Interviewer: The target is an AbiEii toxin, a nucleotidyltransferase from Granulicella aggregans: MDPYDIALCKLKRDNDRDFQDMLFLARTTPFDLEVFEQRYREELRPYLFGSVGEADLTFARWMEAIKEDRGKAED

The starting antibody Fv, numbered sequentially along each chain, is: VH: EVQLVESGGGLVQPGGSLRLSCAASGYTKTILYAHWVRQAPGKGLEWVARVNPILLVPSYNQKFKGRFTLSVDNSKNTAYLQMNSLRAEDTAVYYCARNNLDWWGQGTLVTVSS VL: DIQMTQSPSSLSASVGDRVTITCRSSQSLSSSIINWLVHWYQQKPGKAPKLLIYTISNLASGVPSRFSGSGSGTDFTLTISSLQPEDFATYFCSQLAKLPYTFGQGTKVEIK

Backbone model:
Amino acid sequence: MDPYDIALCKLKRDNDRDFQDMLFLARTTPFDLEVFEQRYREELRPYLFGSVGEADLTFARWMEAIKEDRGKAED
Amino acid sequence: EVQLVESGGGLVQPGGSLRLSCAASGYTKTILYAHWVRQAPGKGLEWVARVNPILLVPSYNQKFKGRFTLSVDNSKNTAYLQMNSLRAEDTAVYYCARNNLDWWGQGTLVTVSS
Amino acid sequence: DIQMTQSPSSLSASVGDRVTITCRSSQSLSSSIINWLVHWYQQKPGKAPKLLIYTISNLASGVPSRFSGSGSGTDFTLTISSLQPEDFATYFCSQLAKLPYTFGQGTKVEIK
């Protein structure tokens, strides 16, 4: 499984452990946020019957947290 | 049932300090962000600050950075807003909210007056 | 900062009327899912805001289906298809796409 497949599986489940695993994944691989969003839009989002709004919120929170974590490292 | 309860509001003189608390309870799911939002009497909503309780790095509306400090005590599921050098224009109801501002507490009133 | 400008500032309508409130962002909110974090809130006097619509068009839990949201880019709308007496309130849009998060100035809806 590539890092994006792993991240999408964890996003679908969305618990505290999954969020921390996601941060670890984003820190330890060349994790491109534009690729992650493209993969979310193309590979997971179309198949989320009845829960797209909640998944979009989770995805947005995870993207923001990864950016926030990366901003810490740059300073 | 999820509940957010603010406390610590009251009357304070200009230049004074006050610490607000937001205790959270009843959670059965991931809580990613804690926020403070304020509303002056008869006015609109103004976002103050947020913190992710896992990353522990707060973000502030630049208007308040340096005077207001957001912190978290994860052992108590409580977020704090330390407000210093208070001014009359800081008079407002202060709400805490979670994640994407989807759940709000009842608010606590802060009045800054001589 | 992204400014959110609501229109109208207030309106009066009768029970059963269709009401539309608009919100315009000072920057386009269309290129990424995080830019879709445009939300609508209802606030009654003396109460905290209540989430009605999240992520442009999704109905929050327990919110009646007469409420709906739409929009893209810079233009967003909240629609109440058939106004009810309990809908007397002030409505706010918000953006949570870029810090600092910002709200529209509010639209007060009065029932004739």

Where does it sit?

Designer: On a largely helical surface. VH meets target D16, F19 and the stretch from L57 to K72, while VL covers E37 to R45 and G53 to A60. All structures and binding effects here are computed, not measured.

Interviewer: What does VH A34S do?

Designer: It leaves predicted binding about level. Neither alanine nor serine at this CDR-H1 position keeps steady contact with the target.

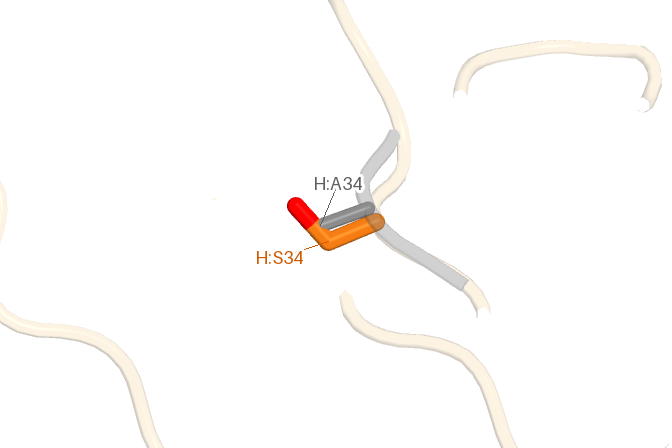
VH A34S has no target residue near enough to draw; close-ups show old side chains gray, new ones orange and target residues blue. The close-ups each come from a single predicted structure, whose polar contacts are dashed; only those that persist from model to model count as bonds in the text.

Interviewer: And VH N99Q, in CDR-H3?

Designer: It ranks about the same. Asparagine rests against target R61, and the longer glutamine adds a hydrogen bond to it. Contacts with target D16, A65 and R61 disappear elsewhere, perhaps cancelling the benefit.

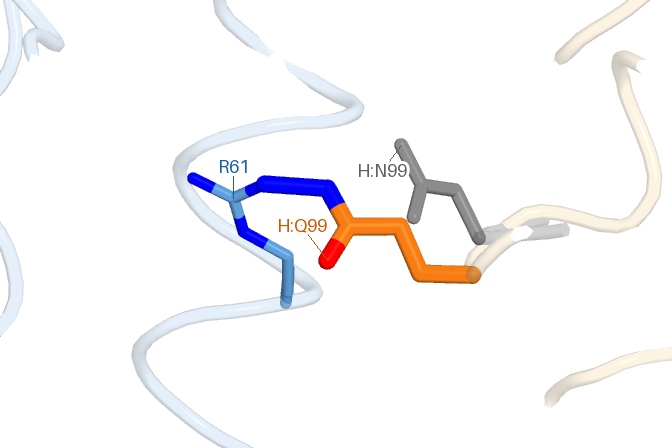
VH N99Q with target R61.

Interviewer: What about VH R50N with VH I54L, both in CDR-H2?

Designer: A large predicted loss. R50 forms salt bridges with target E64 and E68, and I54 lies against F19 and Q20. The variant has no reliable pose. Removing the positive charge is a plausible cause, but the substitutions aren't separated.

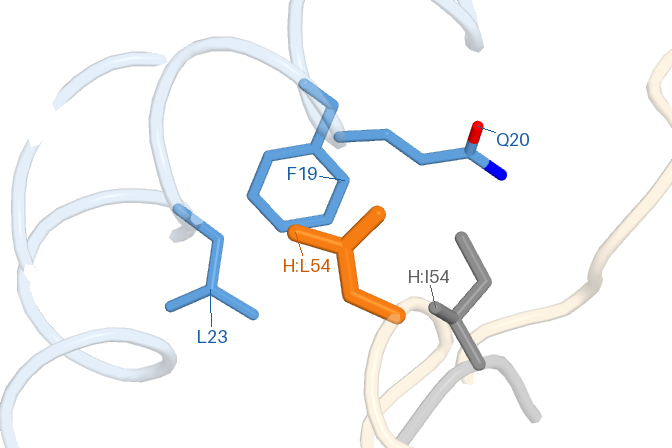
VH I54L with target F19, Q20 and L23.

Interviewer: Over on VL, S31L with T55S?

Designer: The pair is predicted to impair binding. S31 in CDR-L1 only grazes target R41, and T55 in CDR-L2 skims G53, D56 and L57. The new pose is uncertain, and such faint contacts don't explain the loss.

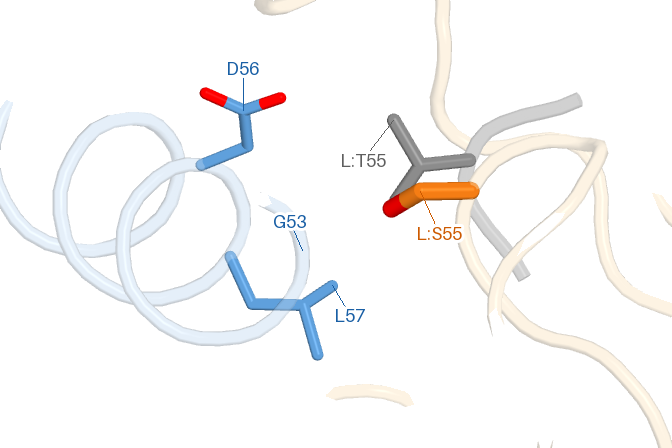
VL T55S with target G53, D56 and L57.

Interviewer: How do VL S32A and VL Y54R fare together?

Designer: They rank far worse. S32 in CDR-L1 hydrogen-bonds to target E37, and framework Y54 covers G53 and L57. Alanine lacks the hydroxyl, and arginine brings charge to a nonpolar contact. Either could matter, but there is no dependable pose to inspect.

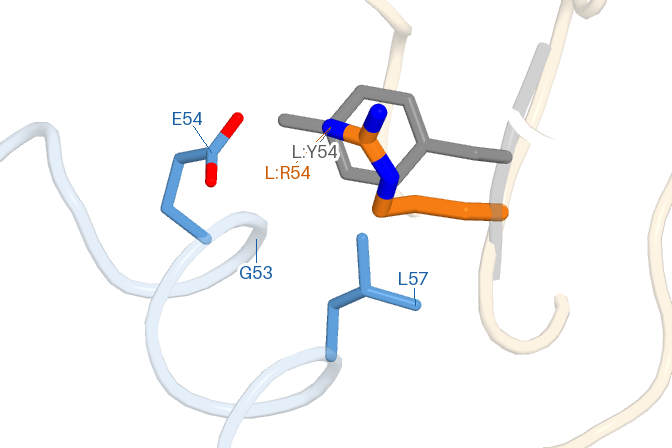
VL Y54R with target G53, E54 and L57.

Interviewer: And VL L37P?

Designer: It comes out behind in the prediction. Leucine sits against target A60. Proline shortens that reach and may distort CDR-L1, though the variant's placement is too uncertain to tell.

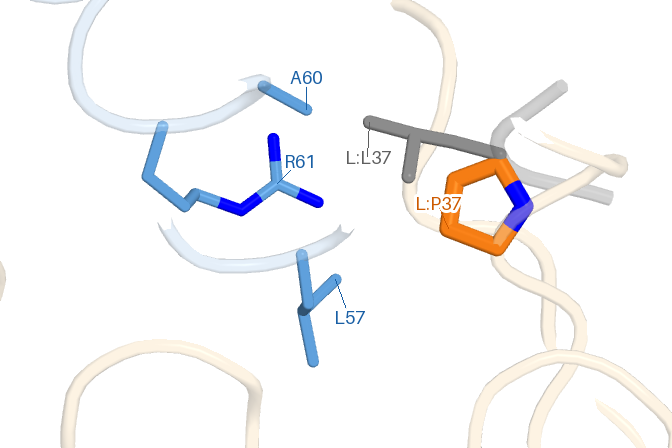
VL L37P with target L57, A60 and R61.

Interviewer: What happens with VH Y33T, in CDR-H1?

Designer: Little changes in the ranking. Tyrosine hydrogen-bonds to target E68, whereas threonine makes no lasting contact. VH T30 also loses its bonds to target D16, and VH I31 replaces L32 against F19. The tyrosine seems dispensable in this setting.

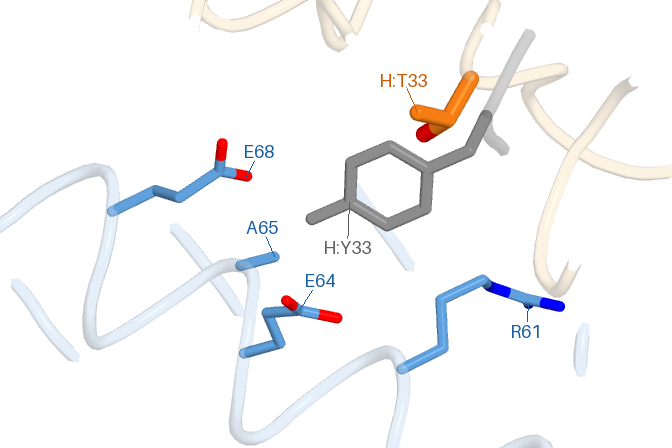
VH Y33T with target R61, E64, A65 and E68.

Interviewer: Suppose VH I54F is combined with VL Y54M?

Designer: Predicted binding holds steady. Phenylalanine keeps target F19 and Q20 and adds D16, although VH T30 gives up a bond to D16. Methionine covers G53 and L57 as tyrosine does, suggesting that nonpolar bulk can serve there.

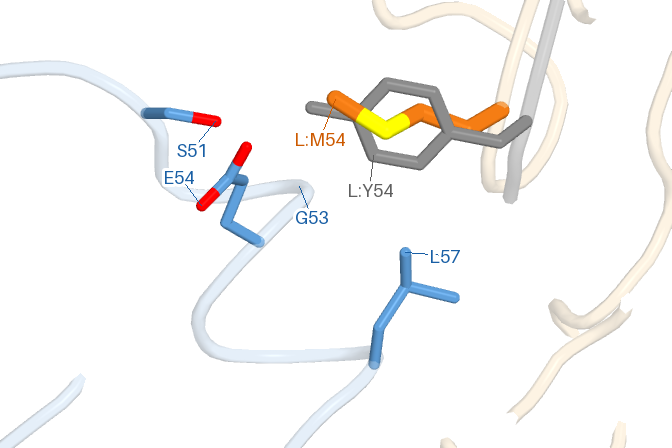
VL Y54M with target S51, G53, E54 and L57.

Interviewer: And VL N58Y, in CDR-L2?

Designer: It ranks roughly level, so the starting design remains the baseline. Asparagine hardly reaches target G53, while tyrosine lies against V52 and G53 and hydrogen-bonds to R45. The added contacts bring no clear predicted benefit.

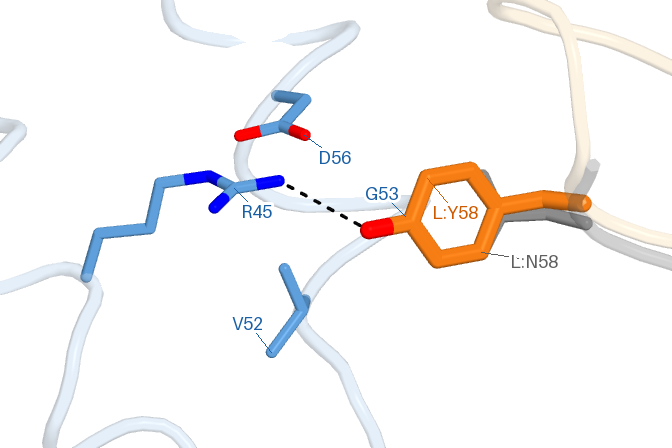
VL N58Y with target R45, V52, G53 and D56.

Interviewer: What does VH I31N do in CDR-H1?

Designer: It gives a large predicted gain and becomes the baseline. Isoleucine only brushes target D16. Asparagine hydrogen-bonds to both D16 and R61, adds a backbone bond to D16 and rests on F19. Its amide can both donate and accept hydrogen bonds, which probably suits this acidic and basic pair. VH N99 also gains a bond to R61, though VH T30 loses one to D16.

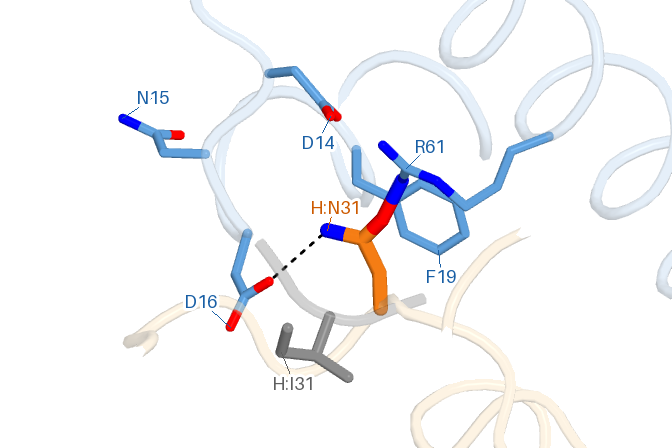
VH I31N, with the old binder laid onto the new pose, beside target D14, N15, D16, F19 and R61.

Interviewer: From there, VH Y33R with VL L37M?

Designer: Together they are predicted to diminish binding. Arginine makes a salt bridge with target E64 but surrenders tyrosine's contacts with R61 and E68. Methionine keeps A60 and adds L57. VH N31 also loses its backbone bond to D16, which may contribute, but neither substitution can be singled out.

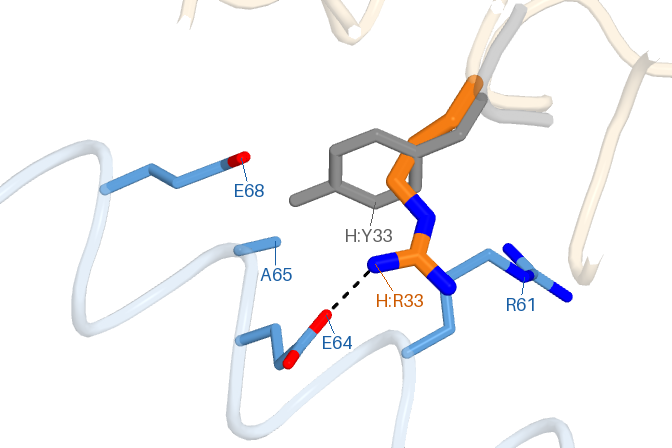
VH Y33R with target R61, E64, A65 and E68.

Interviewer: What about VH N100F, in CDR-H3?

Designer: It is predicted to boost binding, and it joins the baseline. Asparagine touches only target L57, while phenylalanine spans L57, A60 and R61. The ring likely suits the nonpolar surface formed by leucine, alanine and arginine's hydrocarbon stem. Backbone bonds also appear from VH L55 to target K72 and from VL S31 to R41.

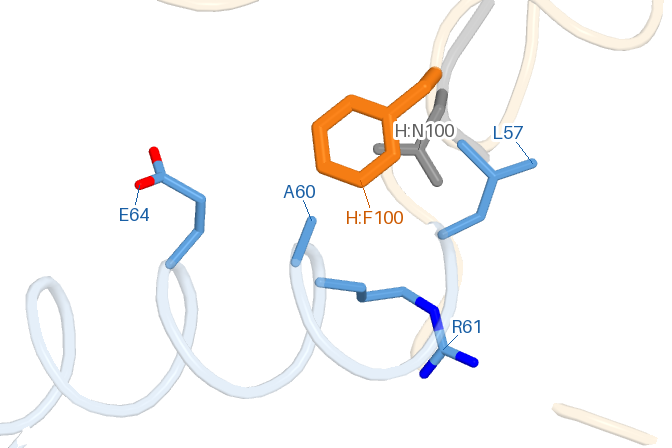
VH N100F with target L57, A60, R61 and E64.

Interviewer: And VH N31W?

Designer: It ranks worse. Tryptophan lies against target N15, D16 and F19 but lacks asparagine's hydrogen bonds to D16 and R61. Neighbouring VH T30 loses a backbone bond too. Given isoleucine's showing, this position appears to need polar pairing more than bulk.

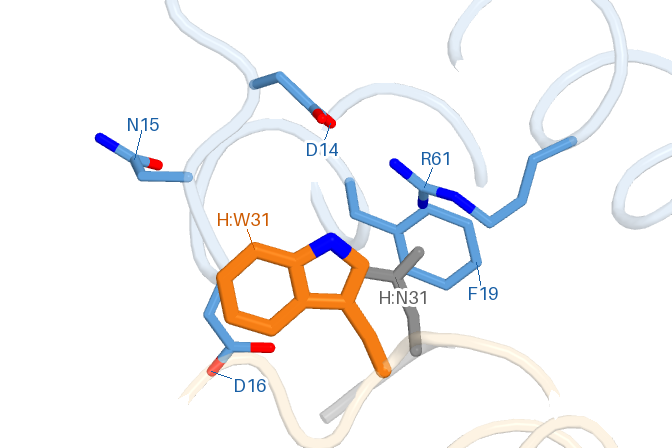
VH N31W with target D14, N15, D16, F19 and R61.

Interviewer: How does the step with VH I54Y and VL S30G go?

Designer: It comes out ahead in the prediction, and both enter the baseline. Isoleucine now touches just target F19, whereas tyrosine covers F19, Q20 and L23. Neither serine nor glycine holds a target contact, but VL W36, in the same loop, gains one with D56. Broader packing or altered loop flexibility could be responsible, so the credit stays with the pair.

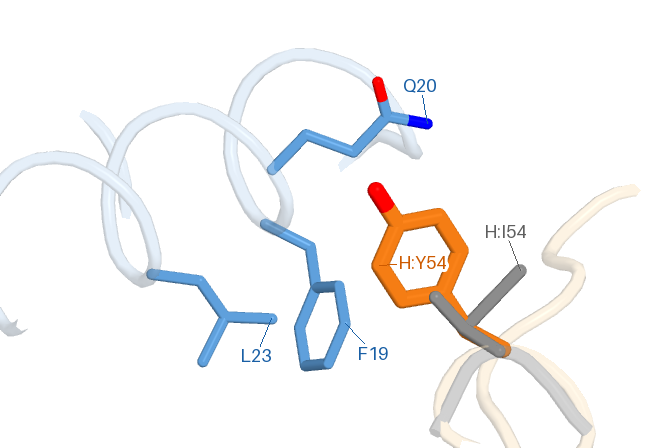
VH I54Y with target F19, Q20 and L23.

Interviewer: What about VH Y33W with VH V57S?

Designer: A predicted loss. Tryptophan retains tyrosine's contacts, including the bond to target E68, and adds A65. In CDR-H2, serine scarcely reaches target K72, where valine packs. VH F100 and VL L37 both lose target L57. The bigger ring or the smaller serine might be unsettling the fit.

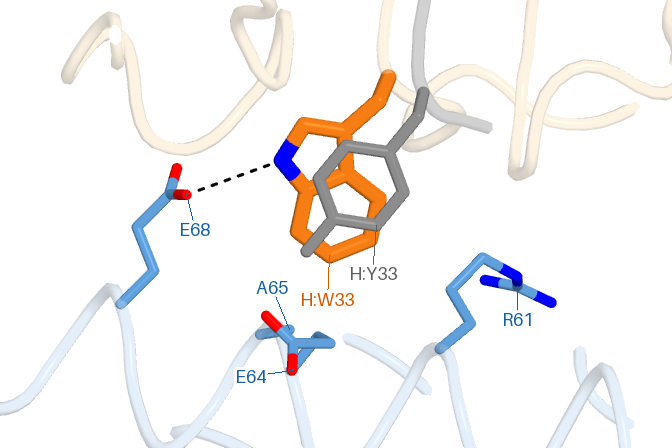
VH Y33W with target R61, E64, A65 and E68.

Interviewer: And VH N31S with VH L55Y?

Designer: They are predicted to impair binding sharply. Serine keeps target F19 and the bond to R61, but not the bond to D16. In CDR-H2, tyrosine retains leucine's contacts with target A65 and D69, reaches L23 and bonds to the A65 backbone, while the backbone bond to K72 vanishes. This step alone can't apportion the loss.

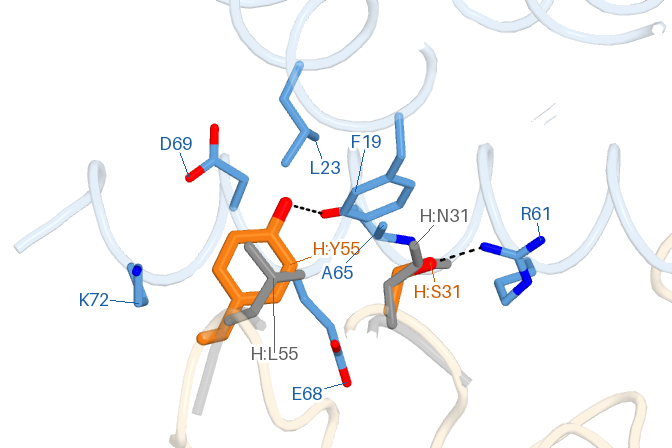
VH L55Y and VH N31S with target F19, L23, R61, A65, E68, D69 and K72.

Interviewer: What does VH L55Y do by itself?

Designer: It also ranks far worse, so it suffices for a large predicted loss. Tyrosine makes the same exchange of contacts. Even the retained VH N31 loses its bond to target D16, and VL W36 and L37 again lose D56 and L57. I infer that the ring shifts the whole Fv.

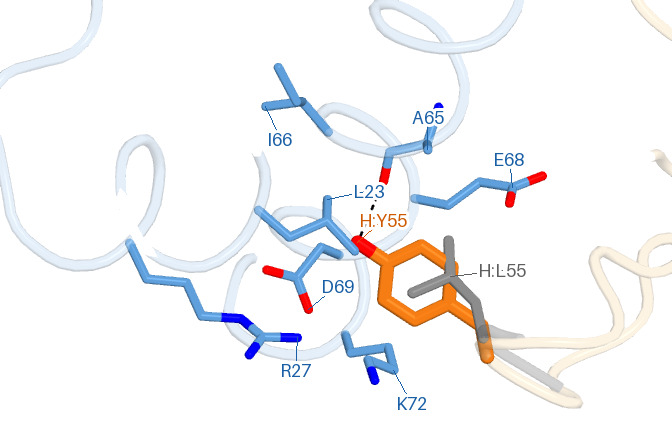
VH L55Y with target L23, R27, A65, I66, E68, D69 and K72.

Interviewer: And VL I33T, in CDR-L1?

Designer: Predicted binding is about unchanged, and isoleucine stays. Threonine keeps the backbone bond to target E37 and packing against D56 and F59. It loses Y40 and R41 but adds a side-chain bond to E37, which may compensate.

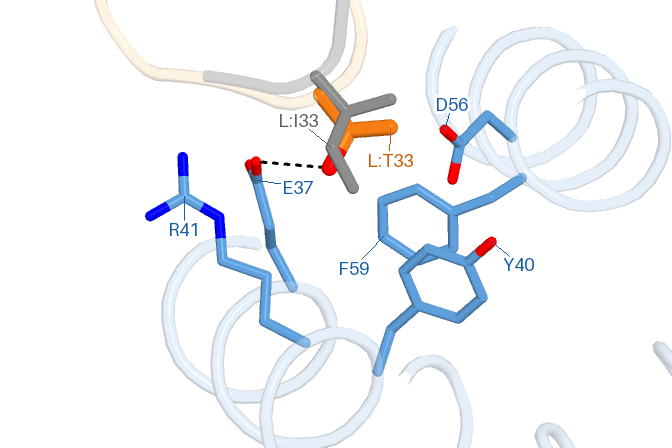
VL I33T with target E37, Y40, R41, D56 and F59.

Interviewer: Which design ranks best overall?

Designer: The one carrying VH I31N, I54Y and N100F with VL S30G. It ranks far better than the start, with a confidently predicted interface: VH: EVQLVESGGGLVQPGGSLRLSCAASGYTKTNLYAHWVRQAPGKGLEWVARVNPYLLVPSYNQKFKGRFTLSVDNSKNTAYLQMNSLRAEDTAVYYCARNFLDWWGQGTLVTVSS VL: DIQMTQSPSSLSASVGDRVTITCRSSQSLGSSIINWLVHWYQQKPGKAPKLLIYTISNLASGVPSRFSGSGSGTDFTLTISSLQPEDFATYFCSQLAKLPYTFGQGTKVEIK

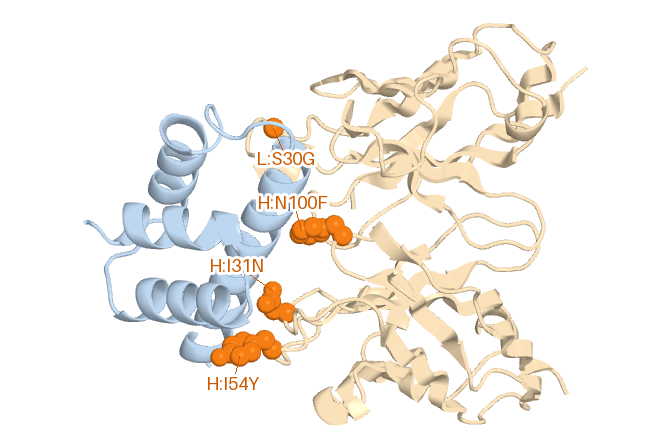
The final complex, with the target pale blue, the binder pale orange and side chains that differ from the start as orange spheres.

Interviewer: So what does this target want from a binder?

Designer: The predictions most clearly favor asparagine at VH 31, bridging target D16 and R61, and phenylalanine at VH 100, covering L57, A60 and R61. Tyrosine at VH 54 over F19, Q20 and L23 is favored together with glycine at VL 30.

They also support keeping VH L55 against target A65 and D69, and VL L37 against L57 and A60. Paired substitutions give weaker support for VH R50's charge beside E64 and E68, VH V57's packing on K72, VL S32's hydroxyl at E37 and nonpolar bulk at VL 54. Either isoleucine or threonine serves at VL 33.

They argue against large hydrophobic residues at VH 31, tyrosine at VH 55 and proline at VL 37. Extra contacts alone don't ensure a predicted gain, especially when bonds to D16 or packing on L57 are lost elsewhere.